The target is a DUF4258 domain-containing protein from Cyanophyceae.

Target sequence: MQEVSYNPVHCIRQTEEPEILVNFILSHHAEEKIIQRQISLKILQDILNNPEQILEEDGLKVYQGTFVAINNKTYLLRIYINDLVEPQKIVTLYVTSKLRKYRQLSNES

Starting nanobody sequence: QLQLVESGGGLVQAGGSMRLSCAASRNIDEYFVGWHRQAPGKQRELVAKILVSFTEYADSVKGRFTISRDNTKNTVYLQMNSLKVEDTAVYYCAAYDIEDREYYWGQGTQVTVSS

Co-folded model of the target and the binder:
Amino acid sequence: MQEVSYNPVHCIRQTEEPEILVNFILSHHAEEKIIQRQISLKILQDILNNPEQILEEDGLKVYQGTFVAINNKTYLLRIYINDLVEPQKIVTLYVTSKLRKYRQLSNES
Amino acid sequence: QLQLVESGGGLVQAGGSMRLSCAASRNIDEYFVGWHRQAPGKQRELVAKILVSFTEYADSVKGRFTISRDNTKNTVYLQMNSLKVEDTAVYYCAAYDIEDREYYWGQGTQVTVSS
Repeated sequence: MQEVSYNPVHCIRQTEEPEILVNFILSHHAEEKIIQRQISLKILQDILNNPEQILEEDGLKVYQGTFVAINNKTYLLRIYINDLVEPQKIVTLYVTSKLRKYRQLSNES
Repeated sequence: QLQLVESGGGLVQAGGSMRLSCAASRNIDEYFVGWHRQAPGKQRELVAKILVSFTEYADSVKGRFTISRDNTKNTVYLQMNSLKVEDTAVYYCAAYDIEDREYYWGQGTQVTVSS
């Protein structure tokens, strides 16, 4: 099949399929917490791109997902996002080992 | 255990200004801190809330009230301008711990706006 393409931007690929690009900025507070808690930016990006669940709390979205830390333990990262601004803003985040507490919330479905 | 102490309430003429303070006994970075008010015979209502830099206001106070925080003092403020008689209420500071999912309330401070 012949394709008429005069726009080479469409032919440039990041991967074989379109991805949801992470379009978030960090608040100063969130940056400080990432440093203080030694959270990998890759882990943060992975969870923002593919959260296990997205909740809404008090006007903010909460993206959450699990990860394995360097101590081989599993933790839950919860990320509070103001999605009413562009780009969306990560207001704060925290890490918890109390996975069952938050799985009861996510297990509503 | 978080303790909240409100201050700054009192009597003010309509059109005037007043600033409420809510001092927390420890760091409040991970708390939604808000001001609620309850007039006689009415339900308690949220006036304003803040988490870090995120703020929300009740429609009835937008443009007149400003919530802010000073993390060095663990204190949240409510600046109230252009006060109306309808703003008369007991104002309560409340904090919601987003990590532990627990609510804490102050004892309230009376604001009376005279015409």

All structures here are computed, and every statement about binding is a prediction drawn from them, not a measurement.

## Design 1: p.Phe32His

With p.Phe32His in the binder's CDR1 (each chain is numbered sequentially), predicted affinity falls sharply. Phe32 rests against target Asp58 and Leu60, whereas the histidine variant cannot be placed reliably. A smaller, more polar ring probably makes a poor partner for the leucine.

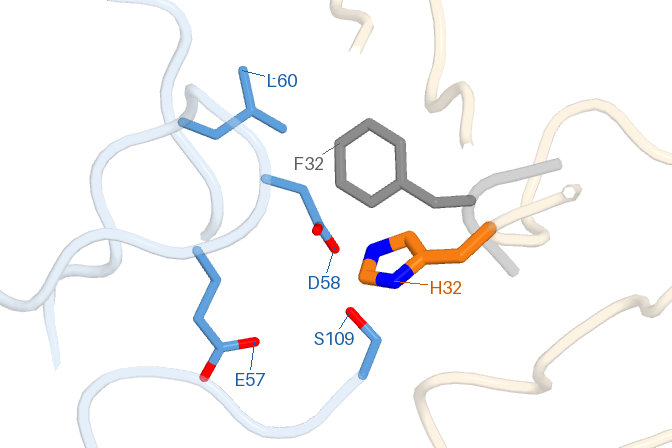
Close-up of p.Phe32His, with the old side chain in gray, the new one in orange, and target residues, including Asp58 and Leu60, in blue. Only one of the repeated predictions is pictured each time, with dashes for its possible hydrogen bonds; a bond that most other predictions lack is treated as absent in the text.

## Design 2: p.Ile98Phe

The CDR3 swap p.Ile98Phe brings a large fall in predicted affinity. Ile98 lies against target Tyr80 and Tyr94 and makes a backbone hydrogen bond to the latter. Phenylalanine yields no dependable model of the complex, perhaps because its rigid ring is too bulky here.

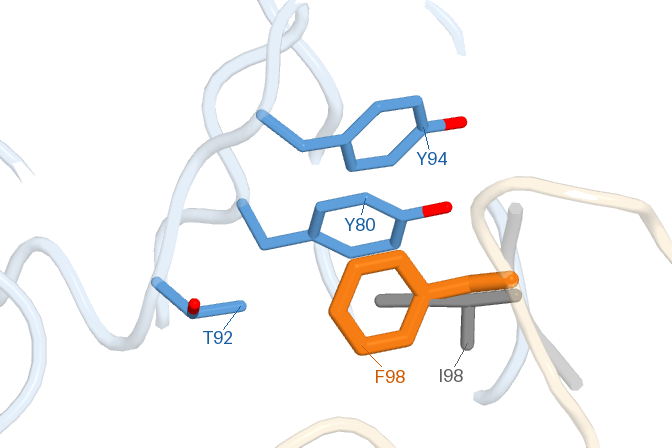
The p.Ile98Phe swap beside target Tyr80, Thr92 and Tyr94.

## Design 3: p.Ile98Pro

Under p.Ile98Pro, predicted affinity falls steeply, and the binder's placement is again uncertain. Proline restricts the backbone and lacks an amide hydrogen, so it may disturb both the bond to target Tyr94 and the surrounding packing.

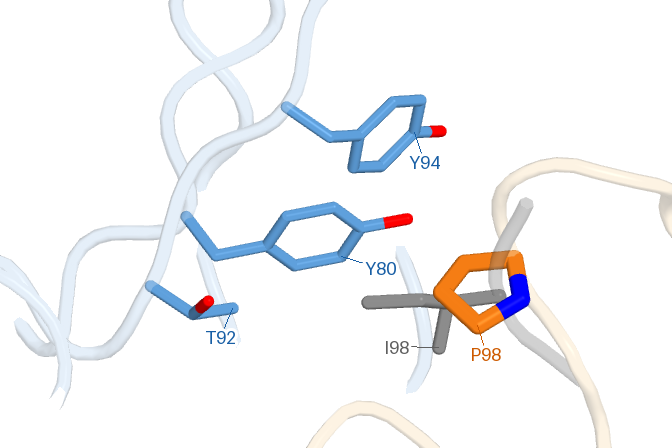
Target Tyr80, Thr92 and Tyr94 around p.Ile98Pro.

## Design 4: p.Asp100Ala

The swap p.Asp100Ala in CDR3 leaves predicted affinity about level. Both residues hydrogen-bond to target Lys101 through their backbone, which suggests that the acidic side chain is dispensable. The starting nanobody remains the best design so far.

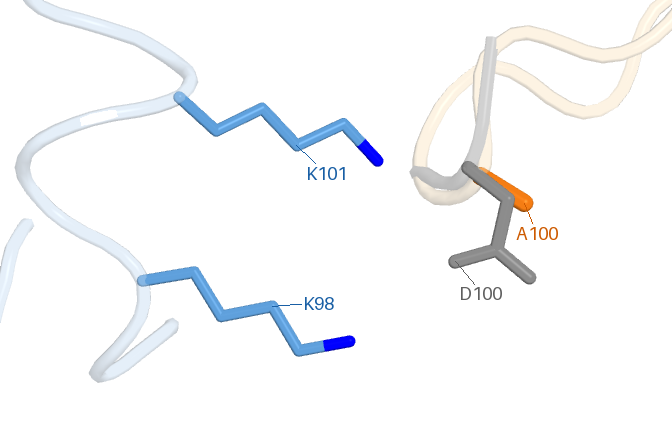
The p.Asp100Ala swap with target Lys98 and Lys101.

## Design 5: p.Leu51Lys

In CDR2, p.Leu51Lys makes predicted affinity fall a long way. Leu51 has a hydrophobic contact with target Val91, while the lysine variant finds no convincing binding position. The likely cost is moving a charge out of water and against a nonpolar surface.

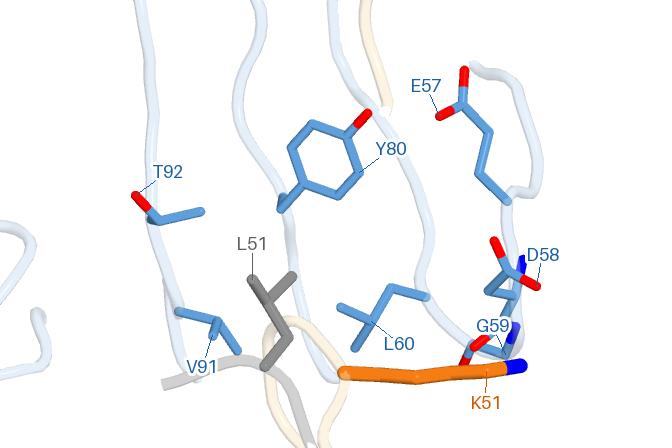
The p.Leu51Lys variant laid onto the earlier design's pose, near target Asp58, Leu60 and Val91.

## Design 6: p.Tyr96Lys

With p.Tyr96Lys in CDR3, predicted affinity rises sharply. Tyr96 only grazes target Asp58, but lysine forms a salt bridge with it. Binder Lys49 already pairs with that aspartate, and this acidic loop appears to welcome more positive charge. This becomes the best design so far, and Lys96 is carried forward.

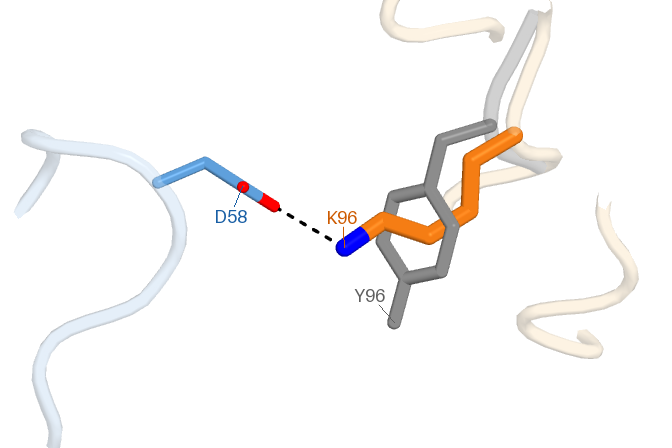
The p.Tyr96Lys swap beside target Asp58.

## Design 7: p.Phe54Asn

Adding p.Phe54Asn in CDR2 makes predicted affinity fall. Phe54 covers target Gly59, Leu60, Asn82 and Val91. Asparagine keeps the Asn82 and Val91 contacts and hydrogen-bonds to Asn82, while binder Phe32 now meets target Tyr80. These gains apparently do not repay the loss of Gly59 and Leu60.

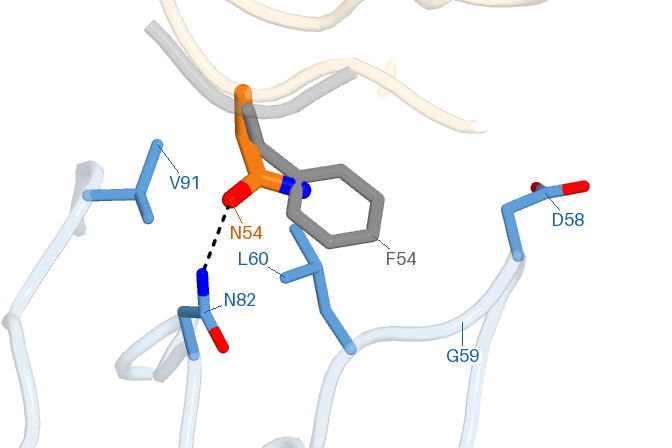
Target Gly59, Leu60, Asn82 and Val91 around p.Phe54Asn.

## Design 8: p.Glu30Tyr

After p.Glu30Tyr in CDR1, predicted affinity is essentially unchanged. Glu30 hydrogen-bonds to target His29 and Thr92 and forms a salt bridge with Lys33. Tyrosine instead leans on target Lys33, Arg37 and Tyr94, hydrogen-bonding to Arg37 and the Leu93 backbone, while binder Asp29 takes over the salt bridge. The exchange seems even, and Glu30 stays.

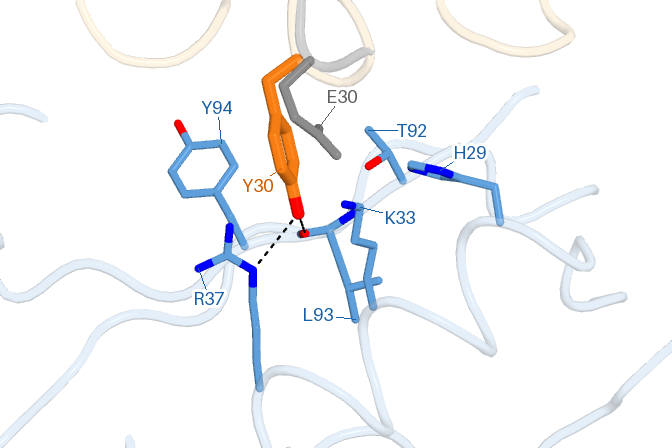
The p.Glu30Tyr swap among target His29, Lys33, Arg37, Thr92, Leu93 and Tyr94.

## Design 9: p.Phe54His

With p.Phe54His, predicted affinity falls below that of the best design so far. Histidine still touches target Leu60, Asn82 and Val91 but loses Gly59, and binder Phe32 again picks up target Tyr80. A polar ring seems to cover this patch less well than phenylalanine.

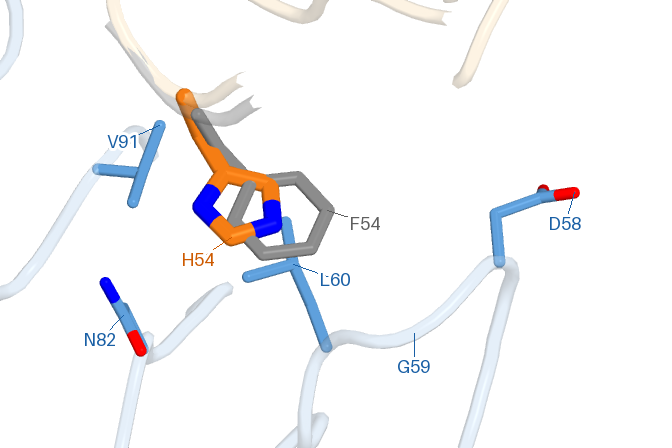
The p.Phe54His swap with target Gly59, Leu60, Asn82 and Val91.

## Design 10: p.Glu30Lys

The charge reversal p.Glu30Lys hardly moves predicted affinity. Glutamate's bonds to target His29, Lys33 and Thr92 disappear, and lysine makes no lasting contact in their place. Those bonds may be worth little overall, as is common where water competes for polar groups. The swap is not kept.

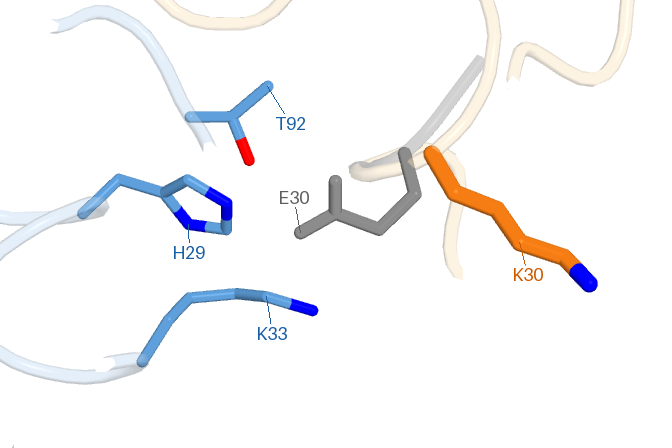
Target His29, Lys33 and Thr92 near p.Glu30Lys.

## Design 11: p.Ser53Tyr

For p.Ser53Tyr in CDR2, predicted affinity holds roughly steady. Ser53 scarcely reaches target Lys89, whereas tyrosine lies across Ser27, Lys89 and Val91. The added contact brings no clear benefit, for reasons the contacts alone do not reveal, and the swap is set aside.

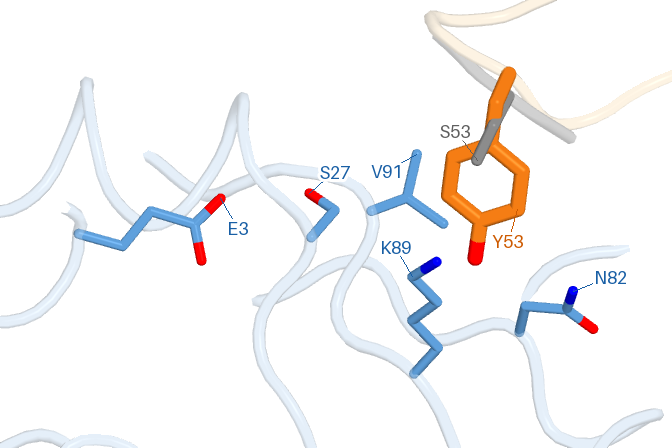
The p.Ser53Tyr swap beside target Ser27, Lys89 and Val91.

## Design 12: p.Val52Gly

The CDR2 swap p.Val52Gly produces a steep fall in predicted affinity. Val52 sits against target His29 and Val91, while glycine retains only a glancing touch with Val91. Removing the side chain probably leaves a gap and may also loosen the loop.

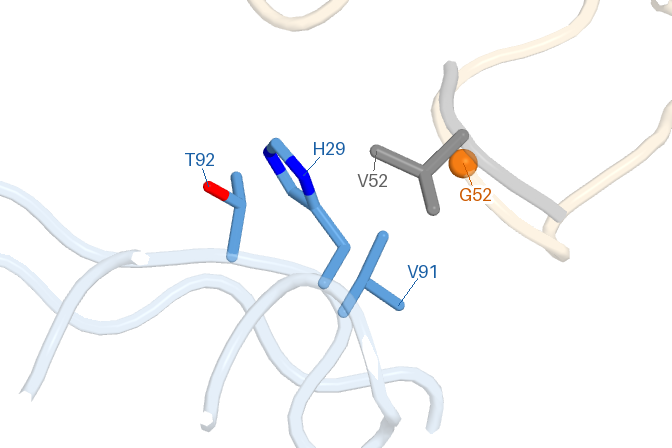
Target His29, Val91 and Thr92 around p.Val52Gly.

## Design 13: p.Phe32Trp

When p.Phe32Trp is introduced, predicted affinity falls. Tryptophan contacts target Asp58 and Leu60 as phenylalanine does, but binder Leu51 loses its contact with target Val91. The larger ring may keep its own partners at the expense of nearby packing.

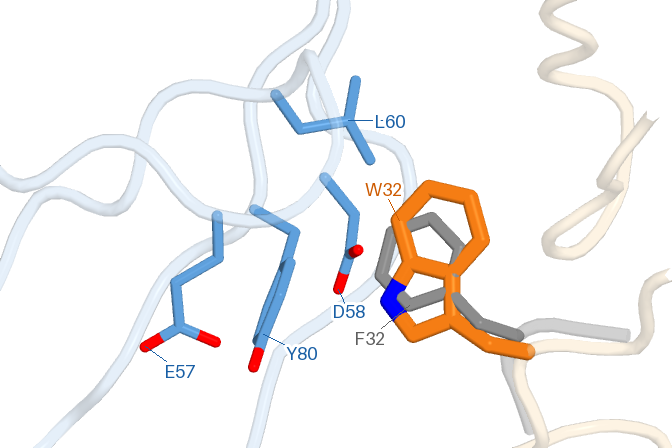
The p.Phe32Trp swap with target Glu57, Asp58, Leu60 and Tyr80.

## Design 14: p.Glu99Leu

In CDR3, p.Glu99Leu leads to a fall in predicted affinity. Leucine still rests on target Tyr94, but the backbone hydrogen bonds from Glu99 to target Lys101 and Tyr102 are gone. Binder Glu30 also stops packing against target Lys33. Losing backbone bonds through a side-chain swap suggests that the loop shifts.

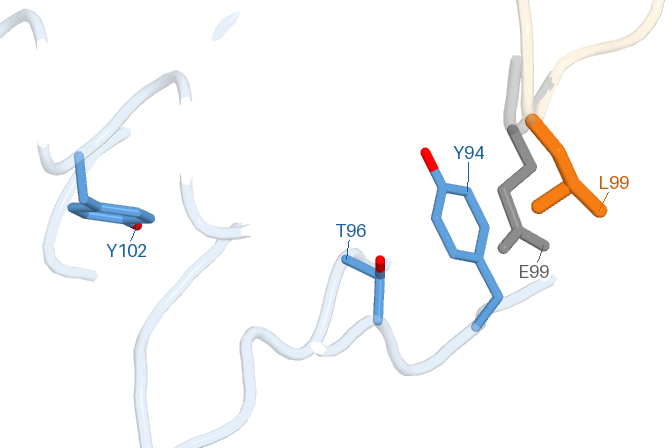
The p.Glu99Leu swap near target Tyr94, Thr96 and Tyr102.

## Design 15: p.Arg101Lys

With p.Arg101Lys in the binder's CDR3, predicted affinity stays much the same. Either residue forms a salt bridge with target Glu57 while sitting near the like charge of target Arg78. The balance of attraction and repulsion appears preserved, and arginine is retained.

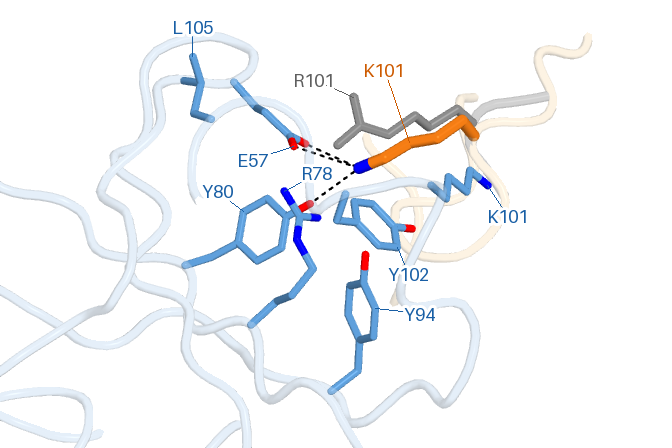
The binder's p.Arg101Lys swap with target Glu57, Arg78 and Leu105.

## Design 16: p.Ser53Asp

The swap p.Ser53Asp makes predicted affinity rise. Where serine only brushes target Lys89, aspartate forms a salt bridge. Since tyrosine's extra packing makes little difference here, complementary charge is the likely source of the gain. Asp53 joins Lys96 in the best design so far.

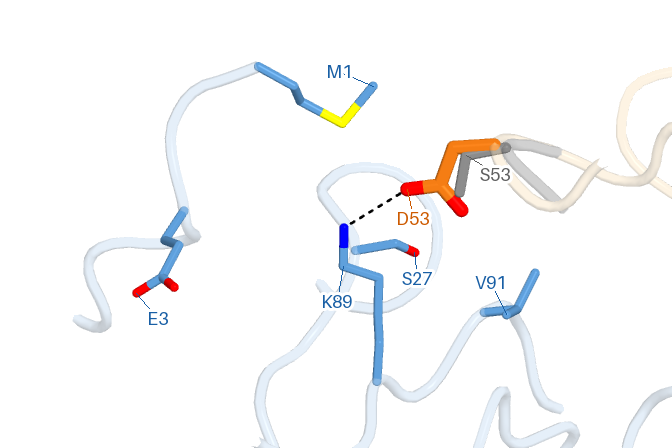
Target Ser27, Lys89 and Val91 around p.Ser53Asp.

## Design 17: p.Phe54Ile

Under p.Phe54Ile, predicted affinity falls heavily. Isoleucine keeps contact with target Asn82 and Val91 but reaches neither Gly59 nor Leu60. Hydrophobicity alone seems insufficient: every replacement tried here loses Gly59, which points to the reach and flat shape of the phenyl ring.

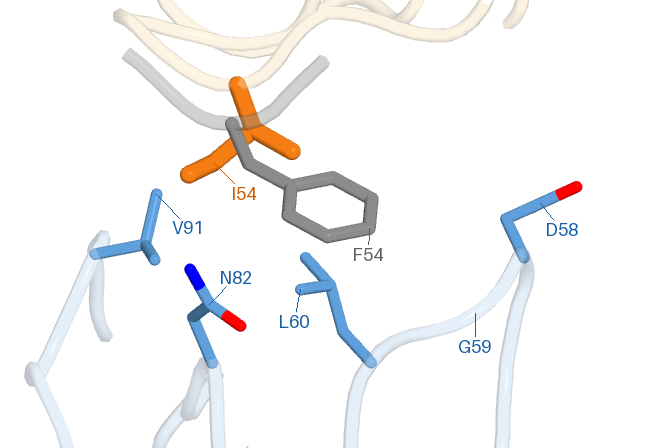
The p.Phe54Ile swap beside target Gly59, Leu60, Asn82 and Val91.

## Design 18: p.Asp100Ile

Following p.Asp100Ile, predicted affinity shows no real change. In the best design so far, Asp100 merely skims target Lys101, and isoleucine does likewise. As with alanine, the side chain appears to matter little, and the swap is not adopted.

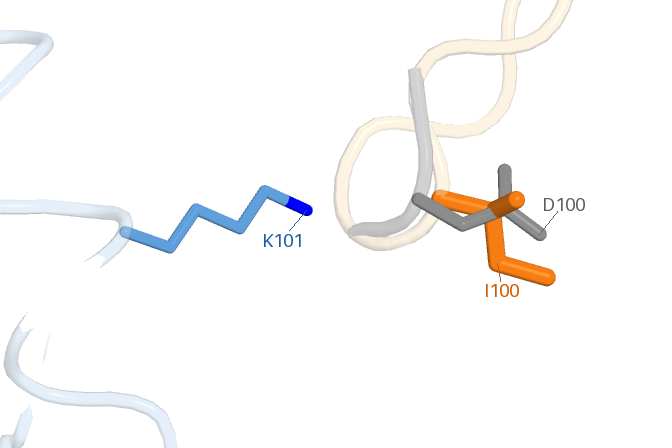
The p.Asp100Ile swap next to target Lys101.

## The best design overall

Design 16, carrying p.Ser53Asp/p.Tyr96Lys, is the best overall. Its predicted affinity is far above that of the starting nanobody, and its interface is modeled with confidence.

Final sequence: QLQLVESGGGLVQAGGSMRLSCAASRNIDEYFVGWHRQAPGKQRELVAKILVDFTEYADSVKGRFTISRDNTKNTVYLQMNSLKVEDTAVYYCAAKDIEDREYYWGQGTQVTVSS

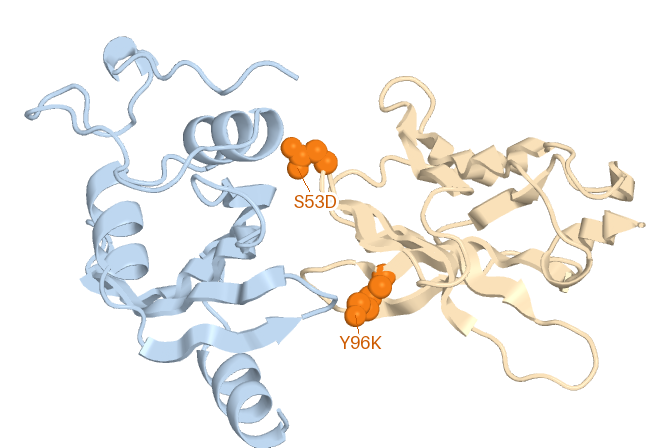
The whole final complex, with the target in pale blue, the binder in pale orange, and the side chains changed by p.Ser53Asp/p.Tyr96Lys as orange spheres.

## What this target wants from a binder

The predictions favor opposite charges where the binder only just reaches a charged target residue: lysine at binder position 96 for target Asp58, and aspartate at 53 for target Lys89.

They also favor preserving the closely fitted hydrophobic residues that appear to carry the interface. Binder Phe32 and Phe54 supply phenyl rings around target Leu60, binder Leu51 and Val52 supply aliphatic side chains for target Val91, and binder Ile98 fits against target Tyr80 and Tyr94. Binder Glu99 is worth keeping for its backbone bonds to target Lys101 and Tyr102.

There is more freedom at binder positions 30 and 100, which tolerate the swaps tried, and at 101, where arginine and lysine serve about equally opposite target Glu57. The swaps to avoid, by these predictions, are those that make the hydrophobic positions polar or charged, enlarge or shrink their side chains, or put proline at 98.